Client: The target is acetyl-CoA carboxylase from Lactobacillaceae: MNNDLKLILTRLQQHFQPRRNTRYWVQIVLDPYDHAFNFFFNQQKRQQRLKSIPLHTITGIDLAALEKIVVALQARFQFTIDYVGFTGLRWPQAQTLIQRKKFWEE

The starting antibody Fv is: VH: QVKLVQSGAEVKKPGASVKVSCKASGYSIIFSGIAWVRQAPGQGLEWIGEIYPVRGTINYAQKFQGRATMTADTSTSTVYMELSSLRSEDTAVYYCARENWSLGAMDVWGQGTTVTVSS VL: DIQMTQSPSSLSASVGDRVTITCQASQDIGDFLNWYQQKPGKAPKLLIYYADDLLSGVPSRFSGSGSGTDYTFTISSLQPEDIATYYCQQSDSDPLTFGGGTKVEIK

Here is the predicted structure of the unmutated complex.
Amino acid sequence: MNNDLKLILTRLQQHFQPRRNTRYWVQIVLDPYDHAFNFFFNQQKRQQRLKSIPLHTITGIDLAALEKIVVALQARFQFTIDYVGFTGLRWPQAQTLIQRKKFWEE
Amino acid sequence: QVKLVQSGAEVKKPGASVKVSCKASGYSIIFSGIAWVRQAPGQGLEWIGEIYPVRGTINYAQKFQGRATMTADTSTSTVYMELSSLRSEDTAVYYCARENWSLGAMDVWGQGTTVTVSS
Amino acid sequence: DIQMTQSPSSLSASVGDRVTITCQASQDIGDFLNWYQQKPGKAPKLLIYYADDLLSGVPSRFSGSGSGTDYTFTISSLQPEDIATYYCQQSDSDPLTFGGGTKVEIK
């Protein structure tokens, strides 16, 4: 298993406690200045503020490597992923546009 | 590619037990919840309960507490629901479904298992 | 337990008609309300979650609305393949509960 994926999964497992009336998602933020992908685990219980937990930062990989990590992540945790800072980018293998997913109140 | 495949139809007598299996493919069940929902002939849907293997959490609807038993075998990606002390009113199609916690909904369903309880 | 009252129990409409189904919860469920379609002999299929979010791949003629205790499911232009029973379901609290269903038929 990829070491970055292993860290993300371990921290997701530590912080995920399934509850009703709560929305859960992963956010991946592309930082072009540091060439980094920042992973966050977000939770919002009804009528409460968003709780955002940093999971991991990955450096030194391209979109093709990220695509493999995301596929493997979603095979284990089926969280919706919101991609921030990926405007205009496409997944190299899937050939699909990488889009924001906003279904929560910011 | 995500799929839930259930065991075949069962015919049981009153007082017996039935154990229905639900095998997942295309994803890992250790980190996901599986719910069980039944539907009597010509009737609506009724939630029985759920199992979340990674936390060891099992929740039953009060109506089924004491009669339903849910277990998981993560090595075979299979969950089980056993219903004991069967009655004719337990005749139904039993579904397993994946709970998707980002959607707050059951997003993938098994094909259903018909359980007939008759004397 | 949260009771879900769904209306009507059945309806008939012509192809192209607007169809509206309502669902009322016995308490505020905070938009944690899902809509499922079930065709005869098949498992239910998720269409809408969080009251108004359309699952990917679901046709845009399906929509949801409402808040609090009162929710509505709409088919803007009924198609022959939409013949099914539709269920609302709350996911705000355990036990998860479903509406009684609405059977939709073509005249």

Consultant: All the structures and binding outcomes we discuss are computed predictions, not measurements.

Client: Numbering each chain sequentially, what does HC Arg98Val do?

Consultant: HC Arg98 rests against target Gln78. The mutant ranks worse than the start. Valine makes no steady contact, and HC Ser32 loses its hydrogen bond to Gln78, so the long arginine probably supports this patch.

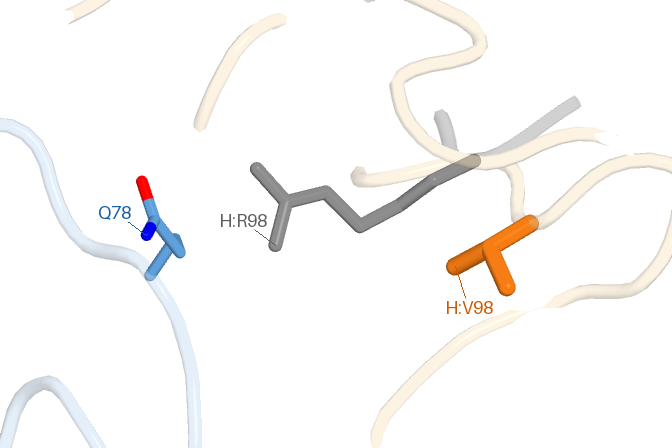
HC Arg98Val beside target Gln78, with the old side chain gray, the new one orange and the target blue. The close-ups each come from a single predicted structure, whose polar contacts are dashed; the discussion ignores those that don't recur across predictions.

Client: What about HC Tyr27Gln with LC Phe32Trp?

Consultant: The tyrosine touches target Gln78; the phenylalanine, target Asn21, Thr22, Arg23 and Arg46. Predicted binding is stronger, making this the incumbent. Glutamine hydrogen-bonds to the target backbone at Gln74 and Phe77, while tryptophan trades Arg46 for target Trp104. Either swap could be responsible.

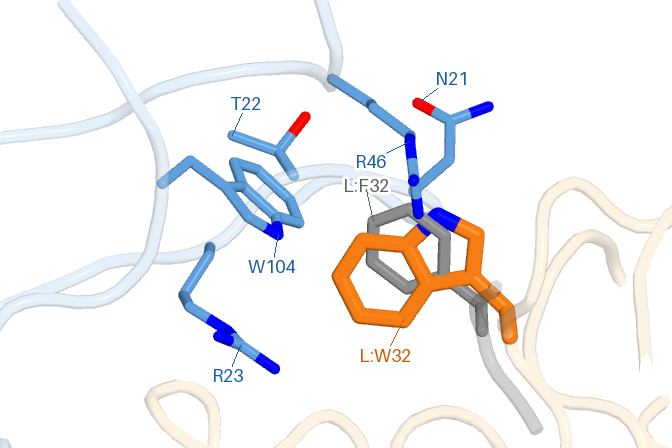
LC Phe32Trp with target Asn21, Thr22, Arg23, Arg46 and Trp104.

Client: And HC Ile30Phe?

Consultant: The isoleucine only grazes target Arg76. Computed binding goes up, and the swap is kept. Phenylalanine lies against target Gln13, suggesting that its ring reaches a helix surface that isoleucine misses.

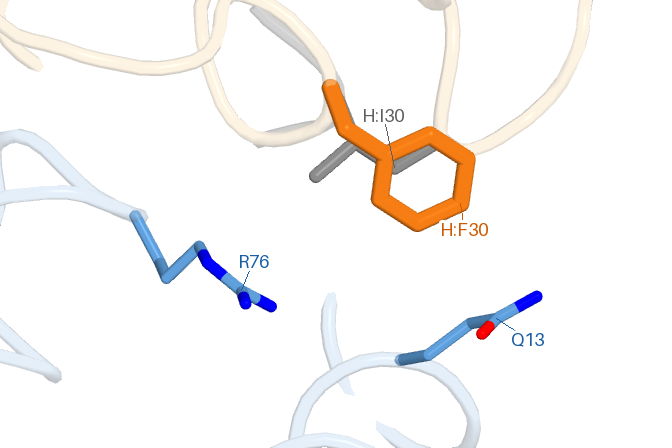
HC Ile30Phe with target Gln13 and Arg76.

Client: How does HC Ser32Tyr fare?

Consultant: In the incumbent, this serine hardly meets target Gln78. The result is a predicted loss. Tyrosine contacts Gln78, but HC Gln27 and Ser28 each lose a hydrogen bond to the target backbone. Its bulk may displace the loop.

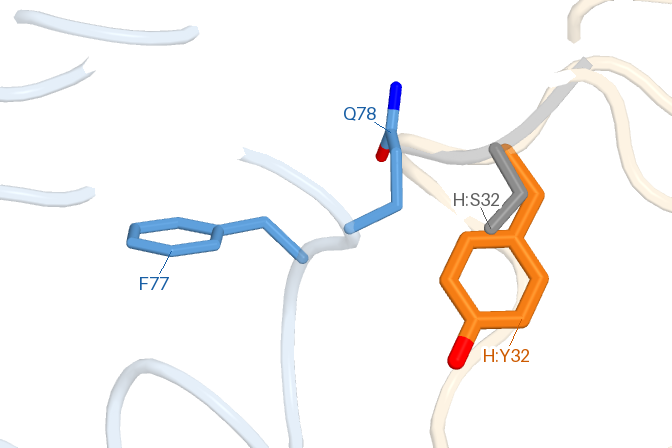
HC Ser32Tyr with target Phe77 and Gln78.

Client: What about HC Trp101Asn plus LC Asp92Asn?

Consultant: The tryptophan covers target Phe16, Pro18, Arg19, Arg20 and Tyr24; the aspartate skims target Arg20 and Asn21. This mutant ranks better, and both swaps join the incumbent. HC Asn101 retains the Phe16 contact and a backbone bond with Tyr24, and adds a hydrogen bond to target Gln78. LC Asn92 stays peripheral. The added bond may help, though neither swap is tested alone.

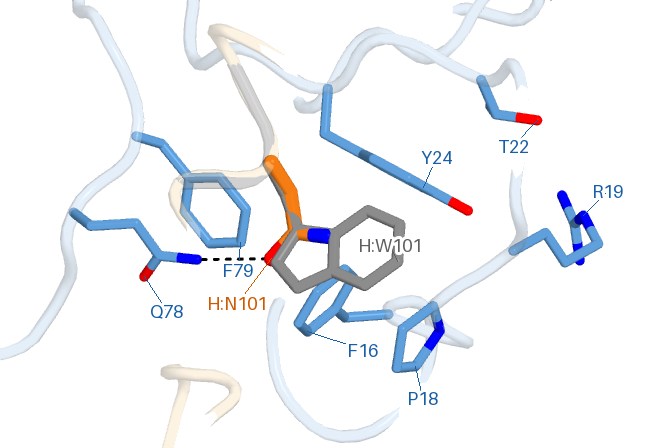
HC Trp101Asn with target Phe16, Pro18, Tyr24 and Gln78.

Client: And HC Tyr52Arg with LC Tyr49Val?

Consultant: HC Tyr52 sits on target Phe16 and Pro18, while LC Tyr49 brushes target Arg23 and Lys101. Predicted binding is far weaker. Arginine loses Phe16 and approaches target Arg20; valine contacts target Trp104. Repulsion between the arginines is plausible, but valine may share the blame.

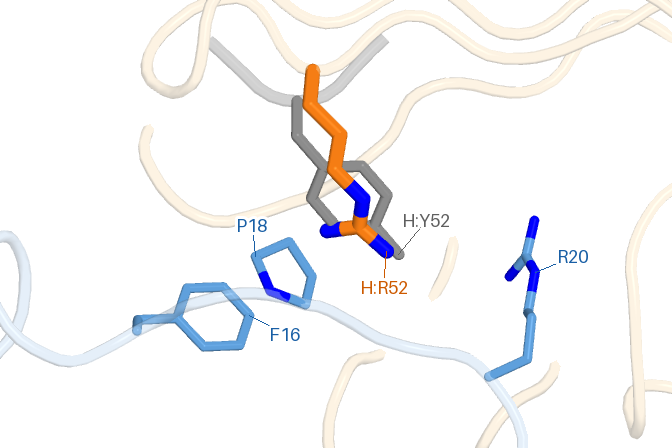
HC Tyr52Arg with target Phe16, Pro18 and Arg20.

Client: What happens with HC Ser28Leu?

Consultant: The serine touches target Arg76 and shares a backbone hydrogen bond with Ala75. Computed binding goes down. Leucine keeps that bond but loses Arg76, and HC Phe30 and Phe31 lose interactions too, perhaps because the loop shifts to fit it.

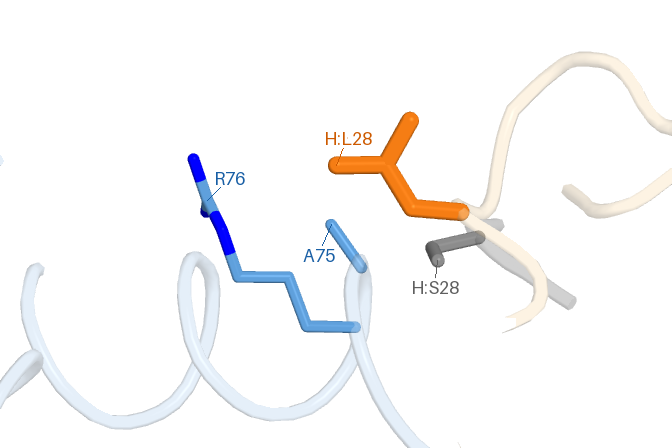
HC Ser28Leu with target Ala75 and Arg76.

Client: And HC Gln27Leu?

Consultant: The glutamine bonds to the backbone of target Gln74 and Phe77 and lies against Ala75, Phe77 and Gln78. This ranks worse than the incumbent. Only the Ala75 contact survives. Leucine is similar in size but lacks the amide, so hydrogen bonding probably matters here.

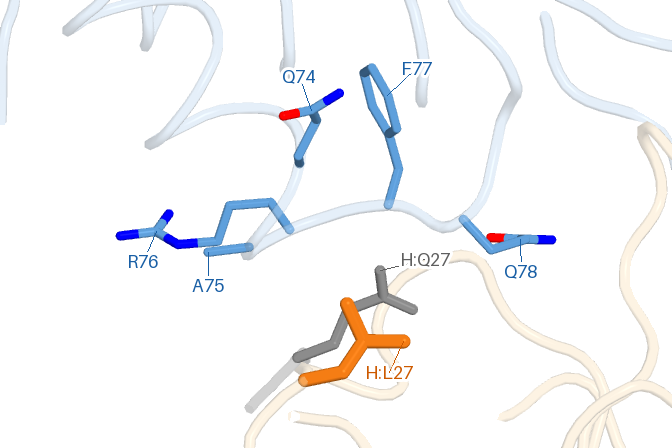
HC Gln27Leu with target Gln74 through Gln78.

Client: How about HC Ser32Leu with LC Trp32Tyr?

Consultant: The serine scarcely reaches target Gln78; the tryptophan meets target Asn21, Thr22 and Trp104. The pair gives a predicted loss. Leucine contacts target Phe77 and Gln78, but HC Phe31 loses its backbone bond to Gln78. Tyrosine bonds to the target backbone at Asn21 and Arg46 while giving up Thr22 and Trp104. HC crowding or lost LC packing could explain it.

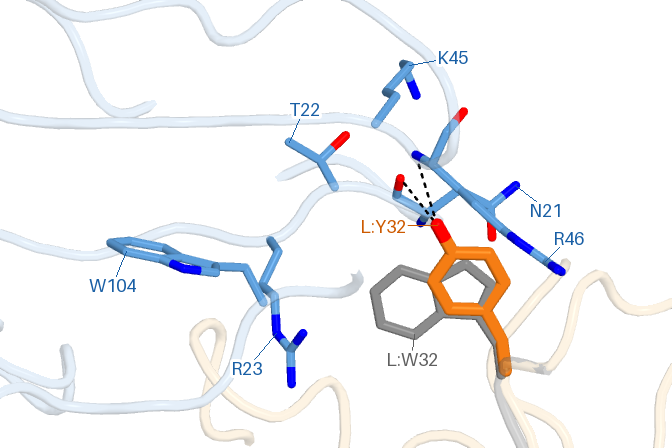
LC Trp32Tyr with target Asn21, Thr22, Arg46 and Trp104.

Client: What do HC Asn101Asp and HC Leu103Asp do together?

Consultant: The asparagine engages target Phe16, Tyr24 and Gln78; the leucine just brushes target Arg23. Computed binding goes down sharply. No reliable pose emerges, so the new contacts are unknown. Burying negative charge beside aromatic residues may be costly, but that is conjecture.

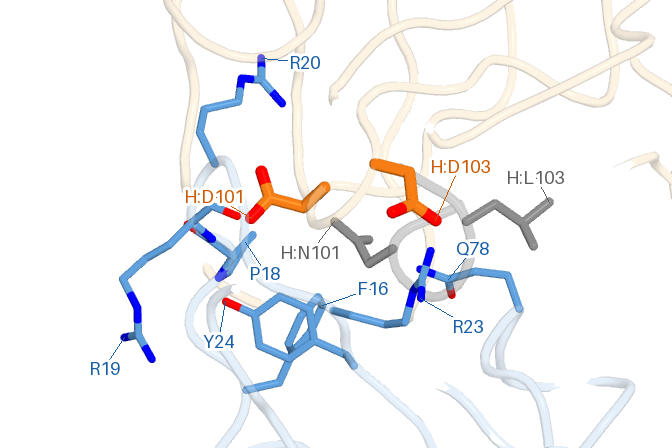
HC Asn101Asp and Leu103Asp laid onto the earlier design's pose, with target Phe16, Arg23, Tyr24 and Gln78.

Client: And LC Tyr49Asp?

Consultant: This framework tyrosine makes only glancing contact with target Arg23 and Lys101. Predicted binding is weaker. Aspartate forms a salt bridge with Arg23, yet HC Asn101 loses its packing against target Phe16 and Tyr24. The new charge pair seems to come at the expense of the central fit.

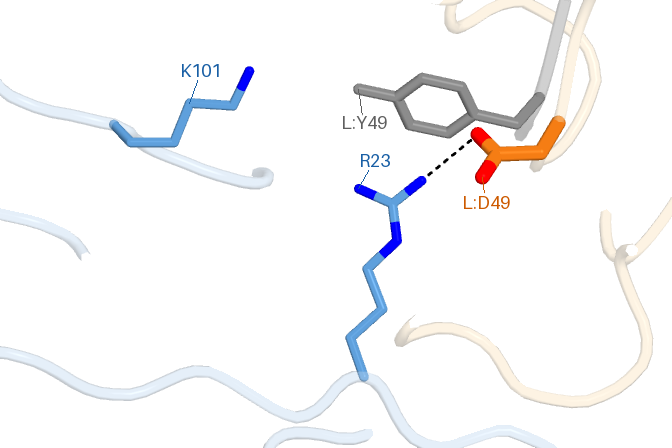
LC Tyr49Asp with target Arg23 and Lys101.

Client: What about LC Leu96Pro?

Consultant: The leucine leans on target Arg20. The ranking is about the same, so the incumbent stays. Proline makes the same contact, apparently supplying enough nonpolar surface.

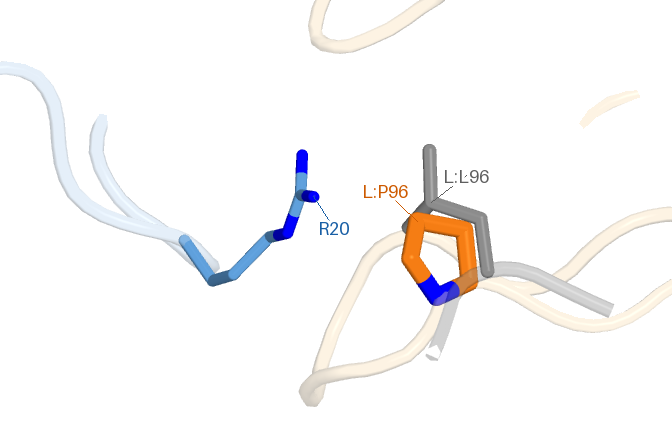
LC Leu96Pro with target Arg20.

Client: And HC Gln27Val with HC Phe31Ile?

Consultant: The glutamine bonds to target Gln74 and Phe77; the phenylalanine nestles among target Leu9, Leu12, Gln13, Phe77 and Phe79. The mutant ranks worse. Valine touches only target Ala75, while isoleucine reaches target Leu12, Phe16 and Phe79. Lost hydrogen bonds and reduced hydrophobic coverage may both contribute.

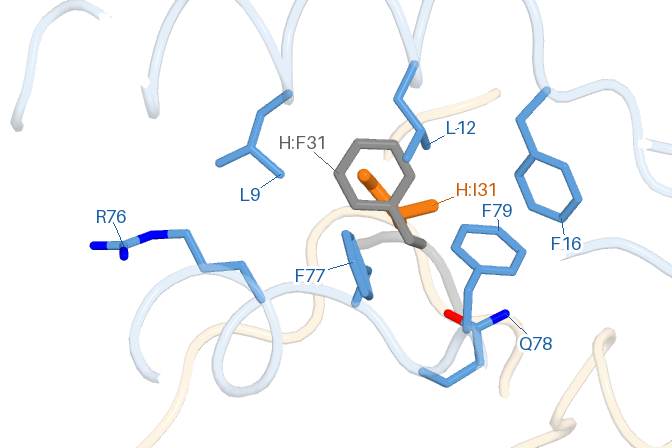
HC Phe31Ile with target Leu9, Leu12, Phe16, Phe77 and Phe79.

Client: How does HC Asn100Val with LC Leu96Phe fare?

Consultant: The asparagine hydrogen-bonds to the backbone of target Gln78, and the leucine contacts target Arg20. There is a large predicted loss, with no trustworthy pose to explain it. Valine's side chain cannot hydrogen-bond and phenylalanine might crowd Arg20, but the effects cannot be separated.

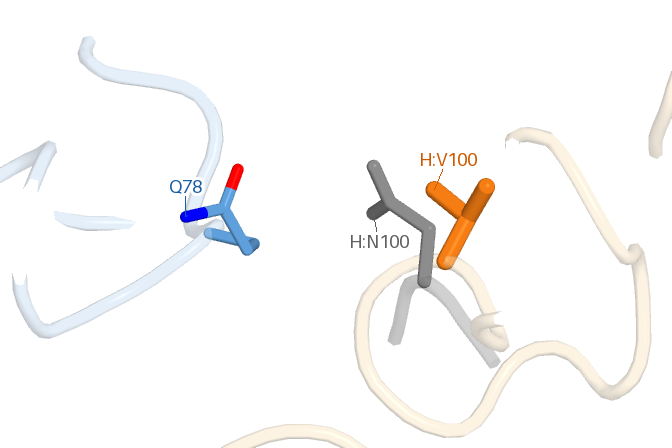
HC Asn100Val with target Gln78.

Client: What about HC Glu50Tyr plus HC Arg55Gln?

Consultant: The glutamate forms a salt bridge with target Arg20; the arginine bonds to the target backbone at Gln13, Gln14 and Phe16. Computed binding goes down. Tyrosine hardly engages Arg20, and glutamine rests on target Phe16 and Pro18 instead. Packing probably fails to replace one or both polar anchors.

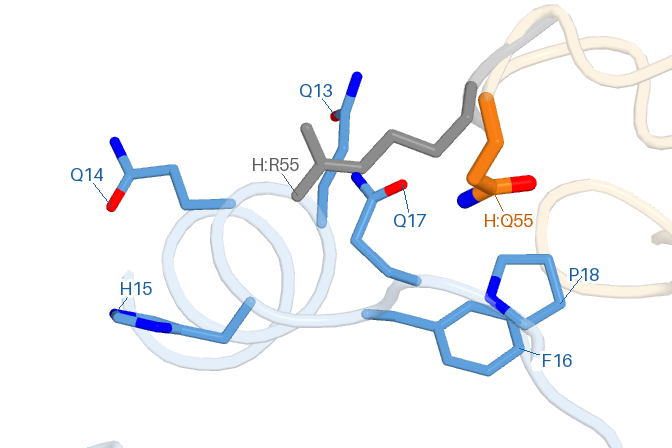
HC Arg55Gln with target Gln13 through Pro18.

Client: And LC Tyr50Asn?

Consultant: The tyrosine lies against target Trp104 and hydrogen-bonds to it. Predicted binding is essentially unchanged, and the swap is not kept. Asparagine bonds to target Arg23, Trp104 and the Phe103 backbone, possibly offsetting the lost ring contact.

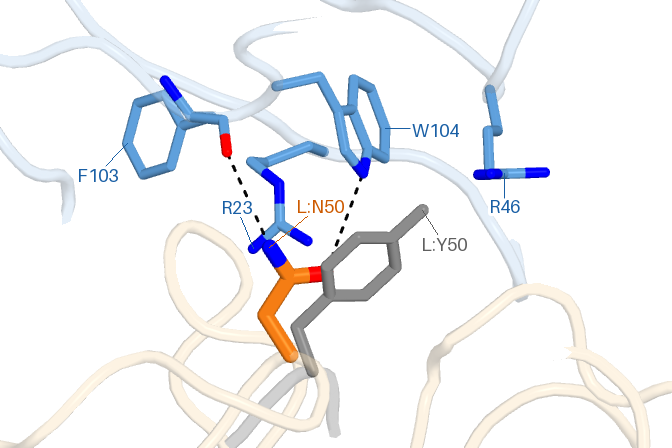
LC Tyr50Asn with target Arg23, Phe103 and Trp104.

Client: What does HC Gly26Ser do?

Consultant: The glycine only skims target Ala75. Predicted binding is weaker. Serine adds no contact, and neighboring HC Gln27 loses its bonds to the target backbone. Glycine may permit a loop shape that positions that glutamine.

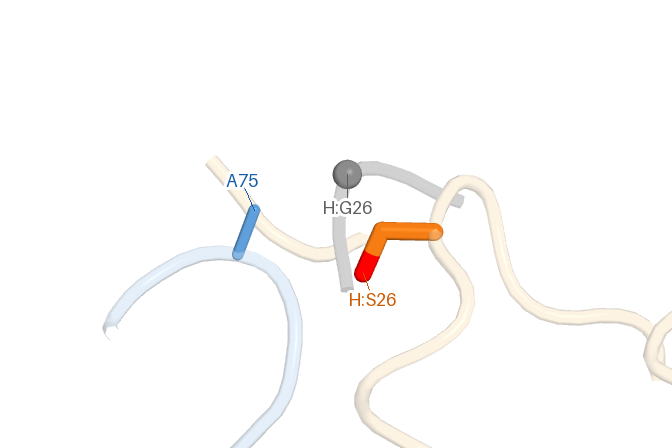
HC Gly26Ser with target Ala75.

Client: And LC Asn92Thr?

Consultant: The asparagine sits at the fringe of target Arg20 and Asn21. Computed binding holds about level, so the incumbent stands. Threonine hydrogen-bonds to Asn21, but LC Asp94 loses packing against Arg20, which may cancel the benefit.

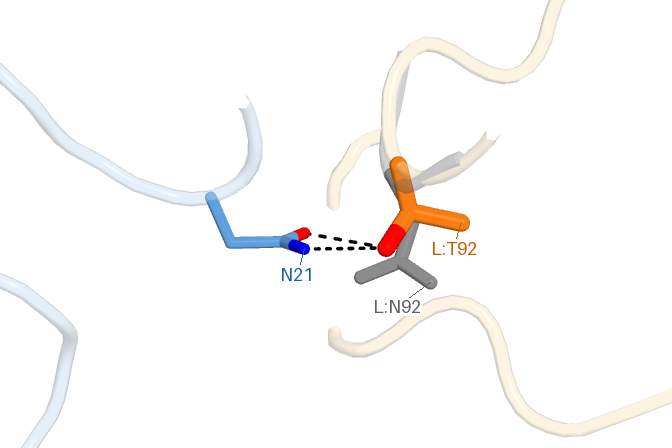
LC Asn92Thr with target Asn21.

Client: Which design is best overall?

Consultant: The incumbent, carrying HC Tyr27Gln, Ile30Phe and Trp101Asn with LC Phe32Trp and Asp92Asn. It ranks far better than the start, and its interface is confidently predicted.

Its sequence is: VH: QVKLVQSGAEVKKPGASVKVSCKASGQSIFFSGIAWVRQAPGQGLEWIGEIYPVRGTINYAQKFQGRATMTADTSTSTVYMELSSLRSEDTAVYYCARENNSLGAMDVWGQGTTVTVSS VL: DIQMTQSPSSLSASVGDRVTITCQASQDIGDWLNWYQQKPGKAPKLLIYYADDLLSGVPSRFSGSGSGTDYTFTISSLQPEDIATYYCQQSNSDPLTFGGGTKVEIK

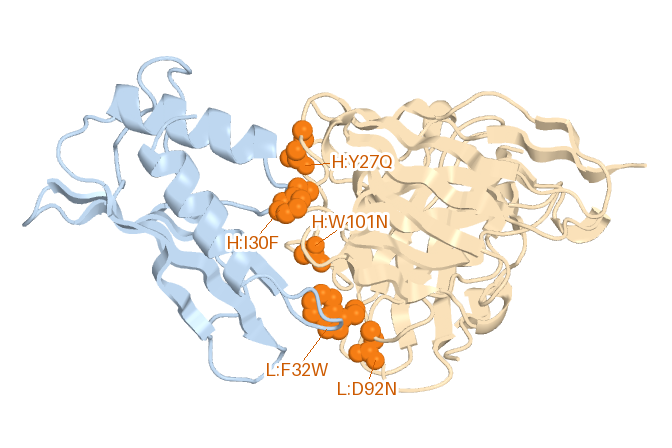
The whole final complex, with the target pale blue, the binder pale orange and side chains that differ from the start as orange spheres.

Client: So what does this target want from a binder?

Consultant: The predictions favor hydrogen-bonding amides along target Gln74 to Gln78. The evidence is clearest for HC Gln27; HC Asn100 and Asn101 fit the pattern but change only in paired swaps. Nearby, they favor long HC Arg98 and small HC Gly26, Ser28 and Ser32.

Aromatic rings suit the surface from target Leu9 to Pro18: HC Phe30 helps by itself, while HC Phe31 and Tyr52 have support only from pairs, as does LC Trp32 against target Trp104. The modelled interface also surrounds target Arg20 with acidic HC Glu50, HC Glu99 and LC Asp94, and sets HC Arg55 against the backbone at a helix end. LC positions 50, 92 and 96 tolerate asparagine, threonine and proline, respectively.

The predictions argue against enlarging the small HC residues and, less certainly, against positive charge near target Arg20 or acids at HC 101 and 103. A new contact, even a salt bridge, is not expected to help if it disturbs the existing anchors.